# Fitting a minibinder to a Tc1-like transposase DDE domain

The target is a Tc1-like transposase DDE domain-containing protein, and the sequence here may represent just one domain. The site of interest is a β-strand and the helices beside it, a surface mixing aromatic and acidic side chains. The binder is an 81-residue miniprotein.

Target sequence: MDATVVCIDQTKKSVQVEPRAAWFPRGTRPSVELSGQLDWTCLLGAITEDGDCFFSRFTEYVTADHAKHFILALCEEFEEDLIVVLDGAPYFQASDVTDLAARDDLAFVTLPAYSPELNPVEECWRQLQNALSNWFFDSLEQLTTAIDTALDQLSLPKVSNYF

Starting binder: MDKEKLKEILEEAVEYDKKSKSKRPRQLVISAEPGLKAHIIDRRNGEPAKKVRIKKIGNYIIISGFDLMSVDELIEEIEKL

Backbone model:
């Protein structure tokens, strides 16, 4: 058998804006954050059966092109065929991505709706969120640095435990 | 292919790699259409590339070891594809 399973997922991380110190009394308008800056980043992540782990970070929303590029780059890293496990998100289900199944070295498995527990990459996102919790980031650069550090420190889940 | 945009993409990727404190292996993926778009894929657990590898797949160019050549050299290699 010349195939390996690769699980893929997407997440978005934002700079948390510190709430104003007081919760508003009943009947008053809540304070709104004054920053109009879009301070977030999106990630694609992948974990293989063999324990290889890949991430890509974007300063824009993930599109079908991003997903396609990410999958194609994974194919170039491995000599064996890939069985790519992903969810039903629109950028994974677009024809630009699903047409890749015409390749001899690639197949897709779509997870059932509302089943994040079936994707081991969600455990990576949980660990990432925990590492970022209780911090307020002043900038996208500070958030990016924290993300890079947290990704280095992940305890990678075993894909075989999920399938 | 827009050479000025390609050079800009390559310069930004090399600068990102130089600024990174992580020693993770990285690939640069460039899409030639629509317009030049690029992103970096970090491999958390692999060995750094020991030589430049450039491959074209349809309208995509995938570069491993992009820090091992100058930007001008990378452009010359890409134009051969």

All structures and binding outcomes here come from computation, with no experimental measurement behind them. Each variant is made from the current lead, initially the starting binder, and its substitutions carry forward only if it takes over that role.

## 1. H39→I + R43→M

Both substitutions put hydrophobic side chains on the binder's second strand. The starting binder has no reliable pose, so we cannot say what its H39 and R43 touch. The pair is likely a setback. The variant also fails to dock convincingly, leaving no contacts to explain the difference.

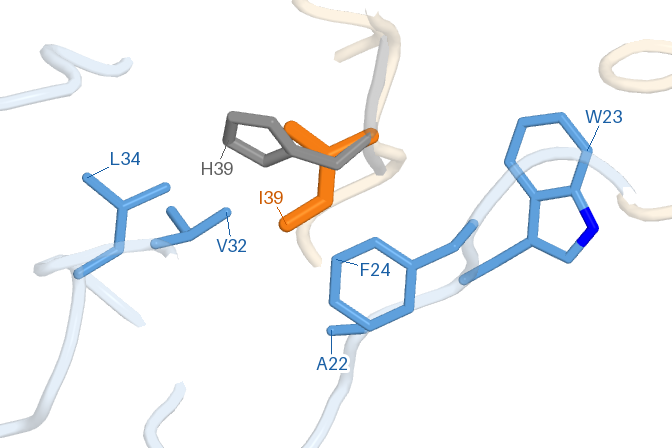
H39→I near target A22, W23, F24, V32 and L34, with the old binder overlaid on the new pose, the old side chain gray, the new one orange and target residues blue. In every panel, a dashed line is a polar contact in that particular model; the description keeps to bonds found in a majority of the models.

## 2. H39→A

Here binder H39, whose partners are still unknown, is cut back to a methyl group. Relative to the current lead, H39→A is likely detrimental to binding. The pose remains uncertain. Both variants lacking this histidine fare worse, which hints that its ring is useful without showing how.

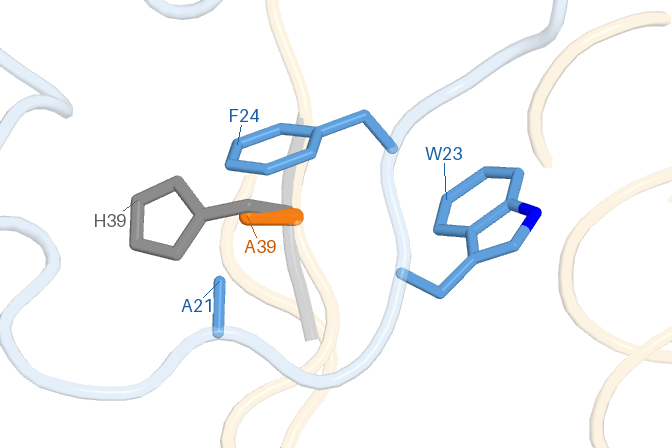
H39→A near target A21, W23 and F24, with the old binder overlaid on the new pose.

## 3. Q27→I

Q27 lies on the binder's first strand and has no contacts we can trust. Taken on its own, Q27→I appears to favor binding in the model. The binder now settles into a defined pose, with I27 against target F54 and E77. A branched hydrocarbon probably suits the phenyl ring and the glutamate's methylenes better than a polar amide does. This variant becomes the current lead.

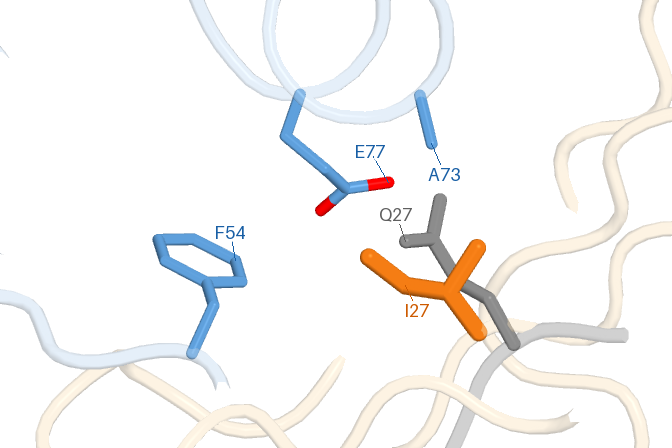
Q27→I beside target F54, A73 and E77.

## 4. D42→E

Binder D42, on the second strand, makes a main-chain hydrogen bond with target F55, while its carboxylate sits close to that of target D148. When D42→E is introduced, the complex is predicted to be much tighter, giving a new current lead.

E42 keeps the main-chain bond and also rests against target F55. Along the same strand, binder K37 gains a salt bridge to target D65, binder H39 a hydrogen bond to target H66, and binder I41 a contact with target A73. The contact from binder I27 to target F54 goes, as does a hydrogen bond from binder S64 to target E77. The extra methylene plausibly adds packing and gives the charge more freedom, letting the whole strand seat better.

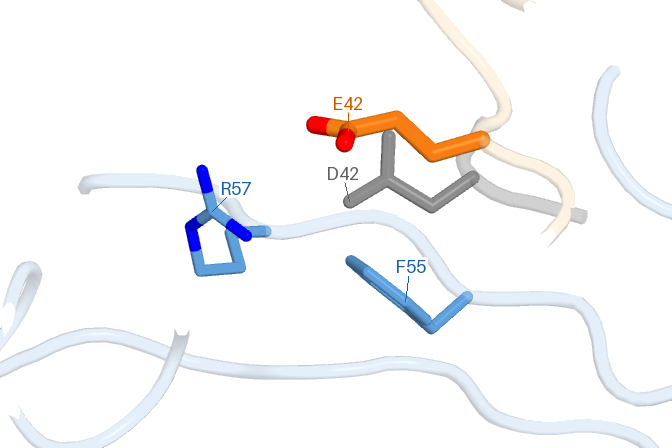
D42→E beside target F55 and R57.

## 5. R24→K + I30→Y

R24 reaches from a binder loop to lie on target F55, hydrogen-bond to the backbone of target D148, and form salt bridges with target D148 and D152. Binder I30, on the first strand, has no persistent partner. The two substitutions are modeled together, and they appear to impair binding severely.

Neither new residue holds on to the target, and the contacts just gained by binder K37, H39 and I41 disappear. Lysine keeps the charge but lacks arginine's flat, multi-donor guanidinium, which could explain the loss, although the tyrosine may share the blame.

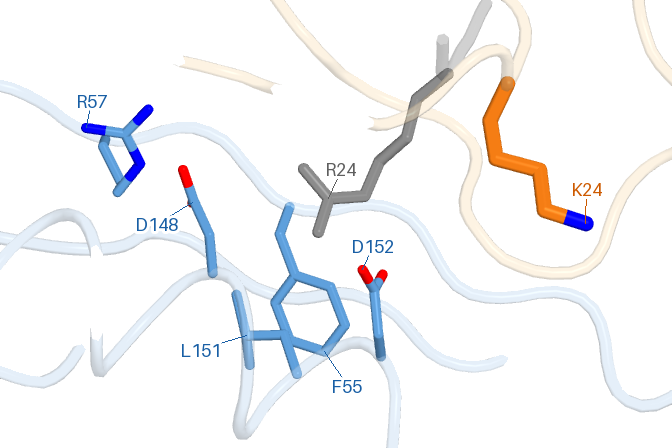
R24→K beside target F55, R57, D148, L151 and D152.

## 6. E42→Y

Binder E42, which meets target F55 through both backbone and side chain, is exchanged for an aromatic residue. E42→Y is likely a setback for binding. Tyrosine preserves both interactions, but binder R24 loses its hold on target F55 and D148, and new contacts elsewhere do not compensate. Perhaps the glutamate helps position that arginine in a way a bulky neutral ring cannot.

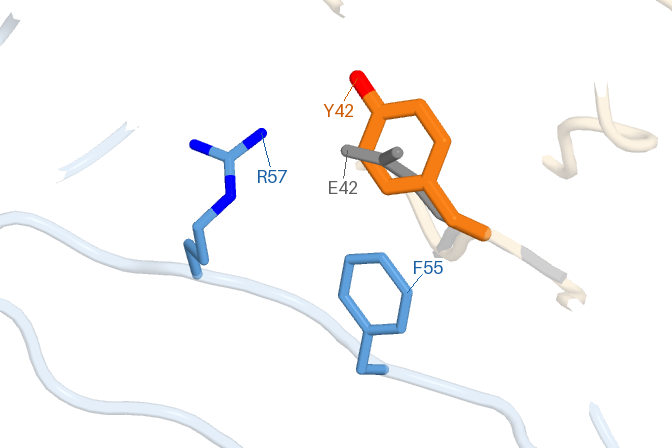
E42→Y beside target F55 and R57.

## 7. Y60→F

Y60, on the binder's fourth strand, lies against target K68, H69 and L72 and hydrogen-bonds to that lysine. Compared with the current lead, Y60→F is expected to be detrimental to binding. Phenylalanine retains the packing and loses only the hydrogen bond, so the hydroxyl seems to make a contribution of its own.

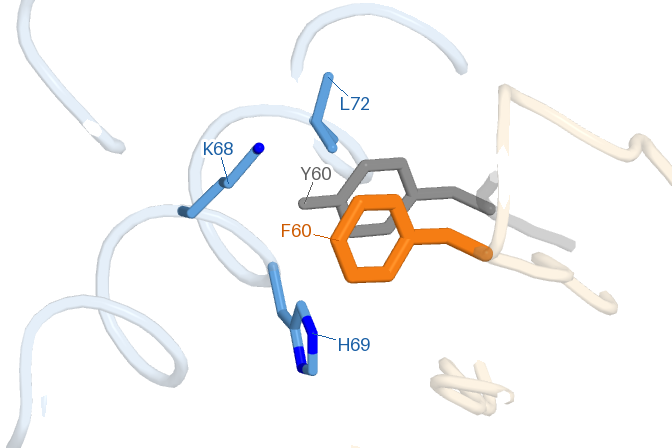
Y60→F beside target K68, H69 and L72.

## 8. E42→Q

This substitution removes the charge from binder E42, which rests on target F55, while nearly preserving its shape. By itself, E42→Q appears to strongly disfavor binding in the prediction.

Q42 keeps the backbone pairing and finds a hydrogen bond to target D152, but its side chain leaves target F55. Once again binder R24 lets go of target F55 and D148. Taken together, the substitutions here suggest that the position needs both reach and negative charge: aspartate lacks the first, tyrosine and glutamine the second.

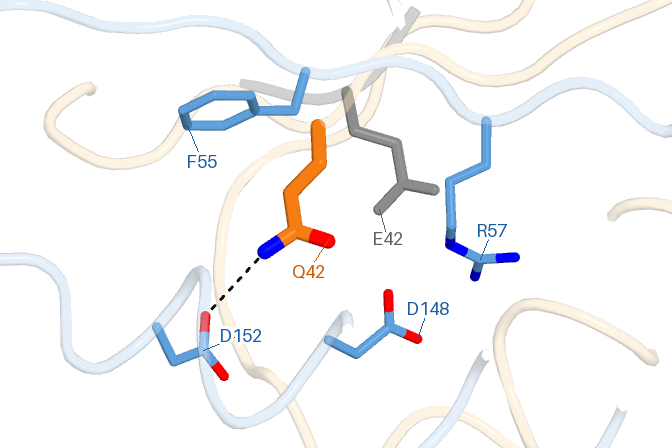
E42→Q beside target F55, R57, D148 and D152.

## 9. R43→V + K55→R

Binder R43 forms salt bridges with target D52 and E77 and leans on target F54. K55, on the binder's third strand, lies against target E76 and pairs with its charge. With both substitutions introduced, the complex is computed to be far weaker, and no dependable pose remains. Valine can replace neither the reach nor the charge of R43, making it the natural suspect, but this variant alone cannot separate the two changes.

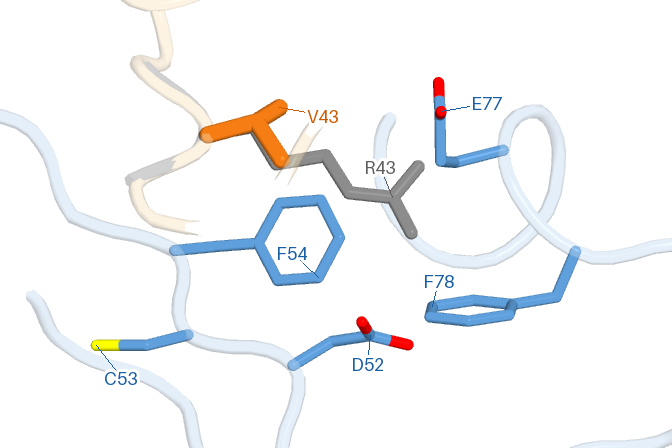
R43→V beside target D52, C53, F54, E77 and F78.

## 10. I57→R + E77→K

Binder I57, on the third strand, touches target E76. The binder's own E77, on its second helix, makes no lasting contact with the target. Modeled together, I57→R + E77→K appear to enhance binding, and both enter the current lead.

Binder R57 still lies against target E76 and now adds a salt bridge, while binder I62 slips off target L72. Binder K77 finds no partner, though its charge reversal may suit an acidic target at long range. The salt bridge is the more visible explanation, but neither substitution is tested alone.

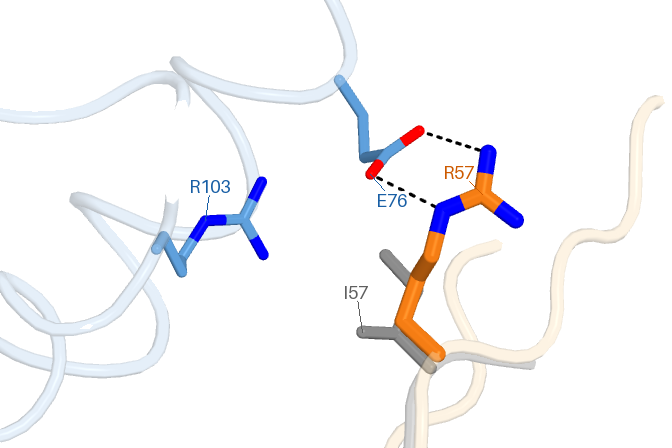
I57→R beside target E76 and R103.

## 11. I41→L

I41, on the binder's second strand, sits in a hydrophobic patch formed by target F54, F70 and A73. I41→L is likely a major setback. Leucine touches the same residues, yet binder V29 loses its packing against target H69 and A73, and binder K37 its packing against target D65. Moving the branch point from the β-carbon to the γ-carbon may nudge the sheet away from the target helix.

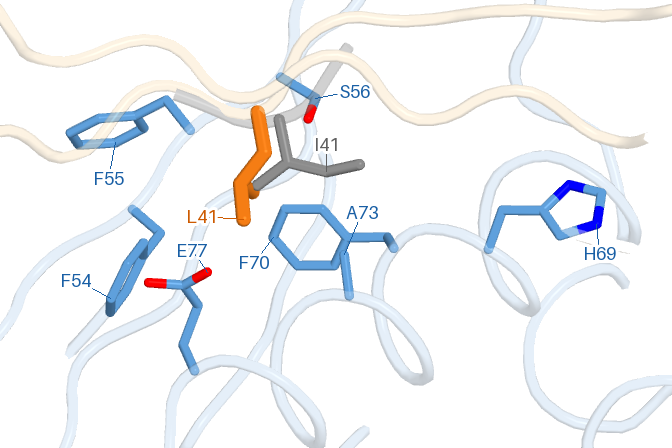
I41→L among target F54, F55, S56, H69, F70, A73 and E77.

## 12. K55→R

Binder K55, salt-bridged to target E76, now changes alone. Relative to the current lead, K55→R is predicted to be neutral for binding, and it is not kept. Arginine makes the same salt bridge, while binder R44 loses a hydrogen bond to the backbone of target D152. Either cation seems to serve, which strengthens the suspicion against R43→V in variant 9.

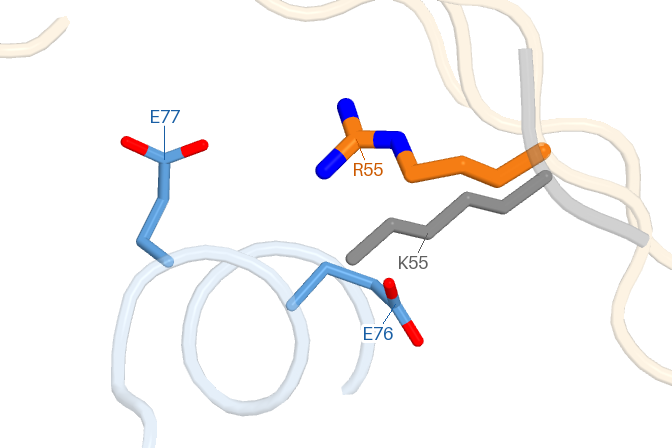
K55→R beside target E76 and E77.

## 13. I62→H

I62, on the binder's fourth strand, rests against target E76. Taken on its own, I62→H appears to sharply disfavor binding in the model. Histidine touches target A73 as well as E76, but binder V29 comes off target A73, and binder K37 and H39 lose their packing against target D65. Despite some gains elsewhere, a flat polar ring probably fits between sheet and helix less well than isoleucine.

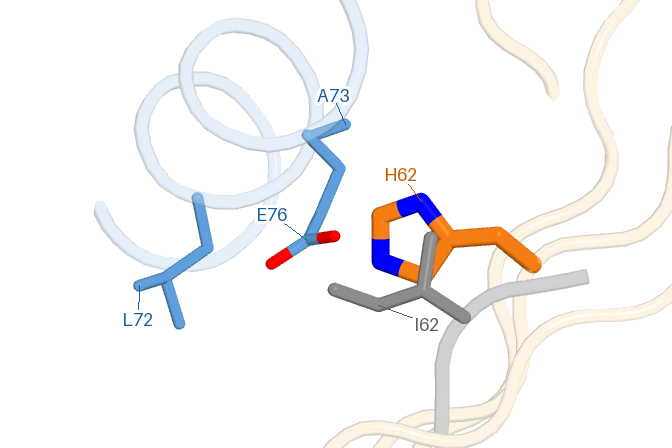
I62→H beside target L72, A73 and E76.

## 14. I27→H + K37→Y

Binder I27 now contacts target A73 and E77, while K37, on the binder's second strand, lies along target D65 and forms a salt bridge with it. When the pair is introduced, the predicted complex is much weaker.

Binder H27 hydrogen-bonds to target E77 but gives up target A73. Binder Y37 touches target D65 and H69 but cannot make the salt bridge, and nearby binder H39 loses its hydrogen bond to target H66. Either the lost hydrophobic contact or the lost charge pair could be responsible.

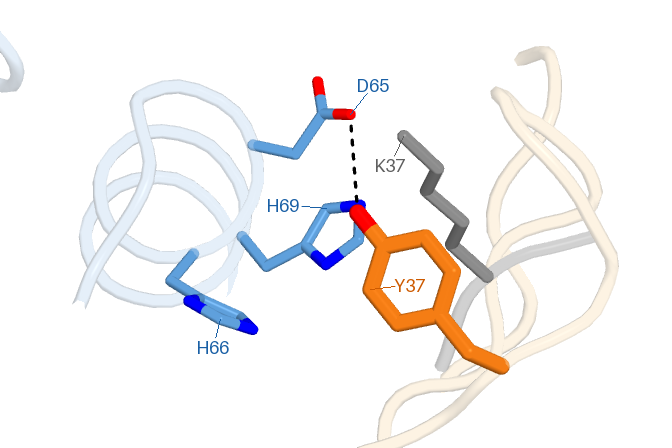
K37→Y beside target D65, H66 and H69.

## 15. R53→K + K55→R

Two cations trade places on the binder's third strand, where R53 pairs with target E77 and K55 with target E76. As modeled, the swap appears to leave binding essentially unaffected, so the current lead stands. Binder K53 has no stable partner, whereas binder R55 keeps the salt bridge and adds a hydrogen bond to the backbone of target E76. Gains and losses may cancel, or the bridge from position 53 may simply matter little.

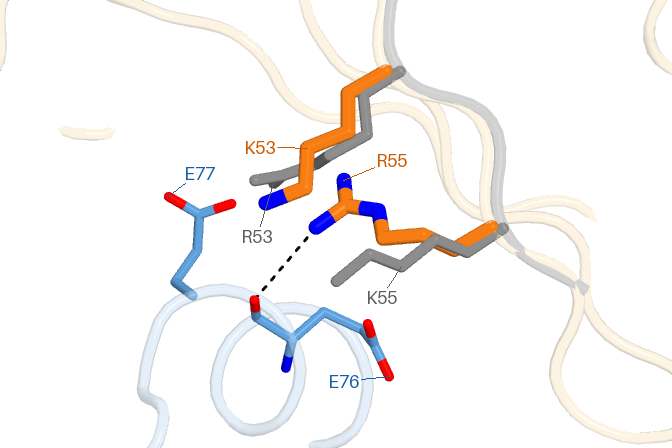
R53→K + K55→R beside target E76 and E77.

## 16. I27→V

Binder I27, in contact with target A73 and E77, is shortened by one carbon. I27→V is likely a step backward. Valine only grazes target E77 and no longer reaches target A73. Alongside the glutamine and histidine results, this suggests that the position needs a nonpolar side chain long enough to span the gap.

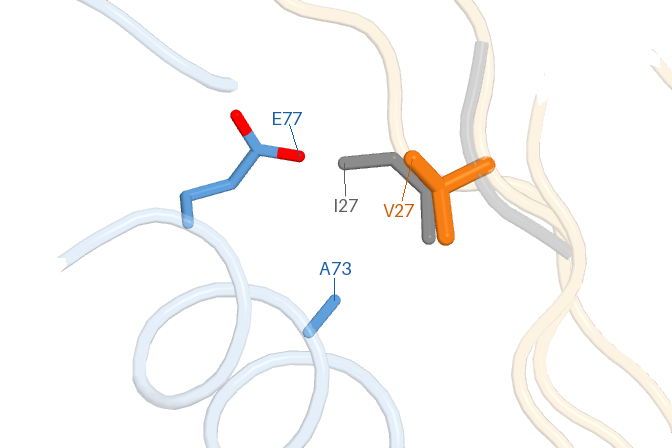
I27→V beside target A73 and E77.

## 17. I41→V

The same shortening is applied to binder I41, against target F54, F70 and A73. Compared with the current lead, I41→V is expected to be neutral for binding, and isoleucine stays. Valine retains all of those partners. Since both β-branched residues work and leucine does not, shape near the backbone seems to matter more here than volume.

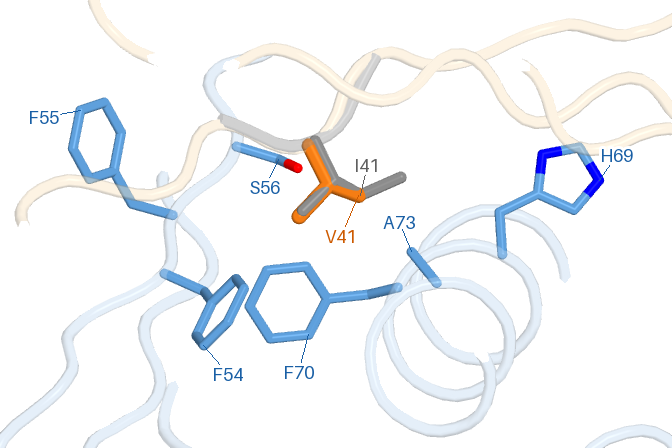
I41→V among target F54, F55, S56, H69, F70 and A73.

## 18. A32→I + K55→R

A32 sits in a binder loop with no consistent target contact, and binder K55 pairs with target E76. Taken together, the substitutions appear to favor binding in the model, and both are kept.

Binder R55 now bridges target E76 and E77, and binder R44 gains packing against target F55. Because K55→R alone is neutral on the same background, the gain points to A32→I, by itself or in combination with the arginine. Yet I32 makes no lasting contact with the target, so the contacts do not explain its role.

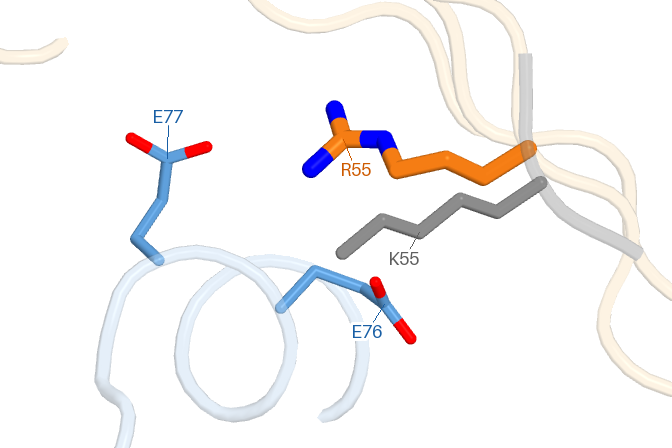
K55→R beside target E76 and E77.

## What this target wants from a binder

Variant 18 is the best design overall and is predicted to bind far better than the starting binder. It carries Q27→I + A32→I + D42→E + K55→R + I57→R + E77→K.

Final binder: MDKEKLKEILEEAVEYDKKSKSKRPRILVISIEPGLKAHIIERRNGEPAKKVRIRKRGNYIIISGFDLMSVDELIEKIEKL

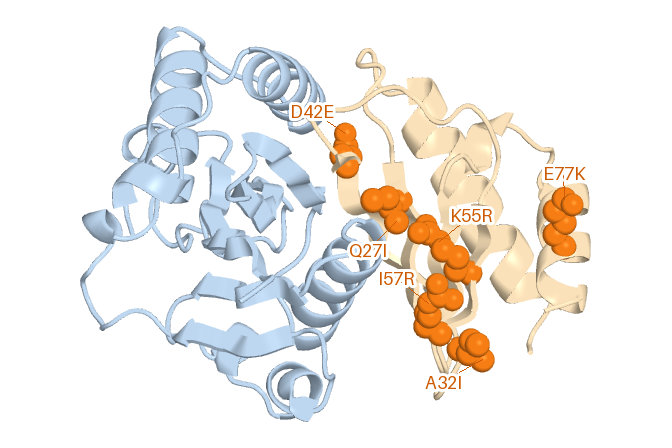
The final complex, with the target pale blue, the binder pale orange and side chains that differ from the start shown as orange spheres.

The predictions favor a binder that pairs its second strand with the target's strand, through backbone hydrogen bonds from binder E42 to target F55 and from the adjoining binder R44 to target C53. Glutamate is the preferred residue tried at position 42, even though it lies near target D148 in the final model.

Against the target helix, they favor closely fitted aliphatic side chains on the binder: a β-branched residue at 41 and isoleucine at 27 and 62. Polar rings add hydrogen bonds beside this patch, from binder H39 to target H66 and H69, and from binder Y60 to target K68.

Around the edges, they favor cations facing the target's acids. Binder R24 meets target D148 and D152, binder K37 meets target D65, and binder R43 meets target D52 and E77. Binder R55 and R57 converge on target E76, with lysine also serviceable at 55.

The models argue against leucine at binder position 41, histidine at 62, valine at 27, phenylalanine at 60, and a shorter or uncharged residue at 42. Replacing binder R24, K37 or R43 also looks risky, although that evidence comes only from paired substitutions.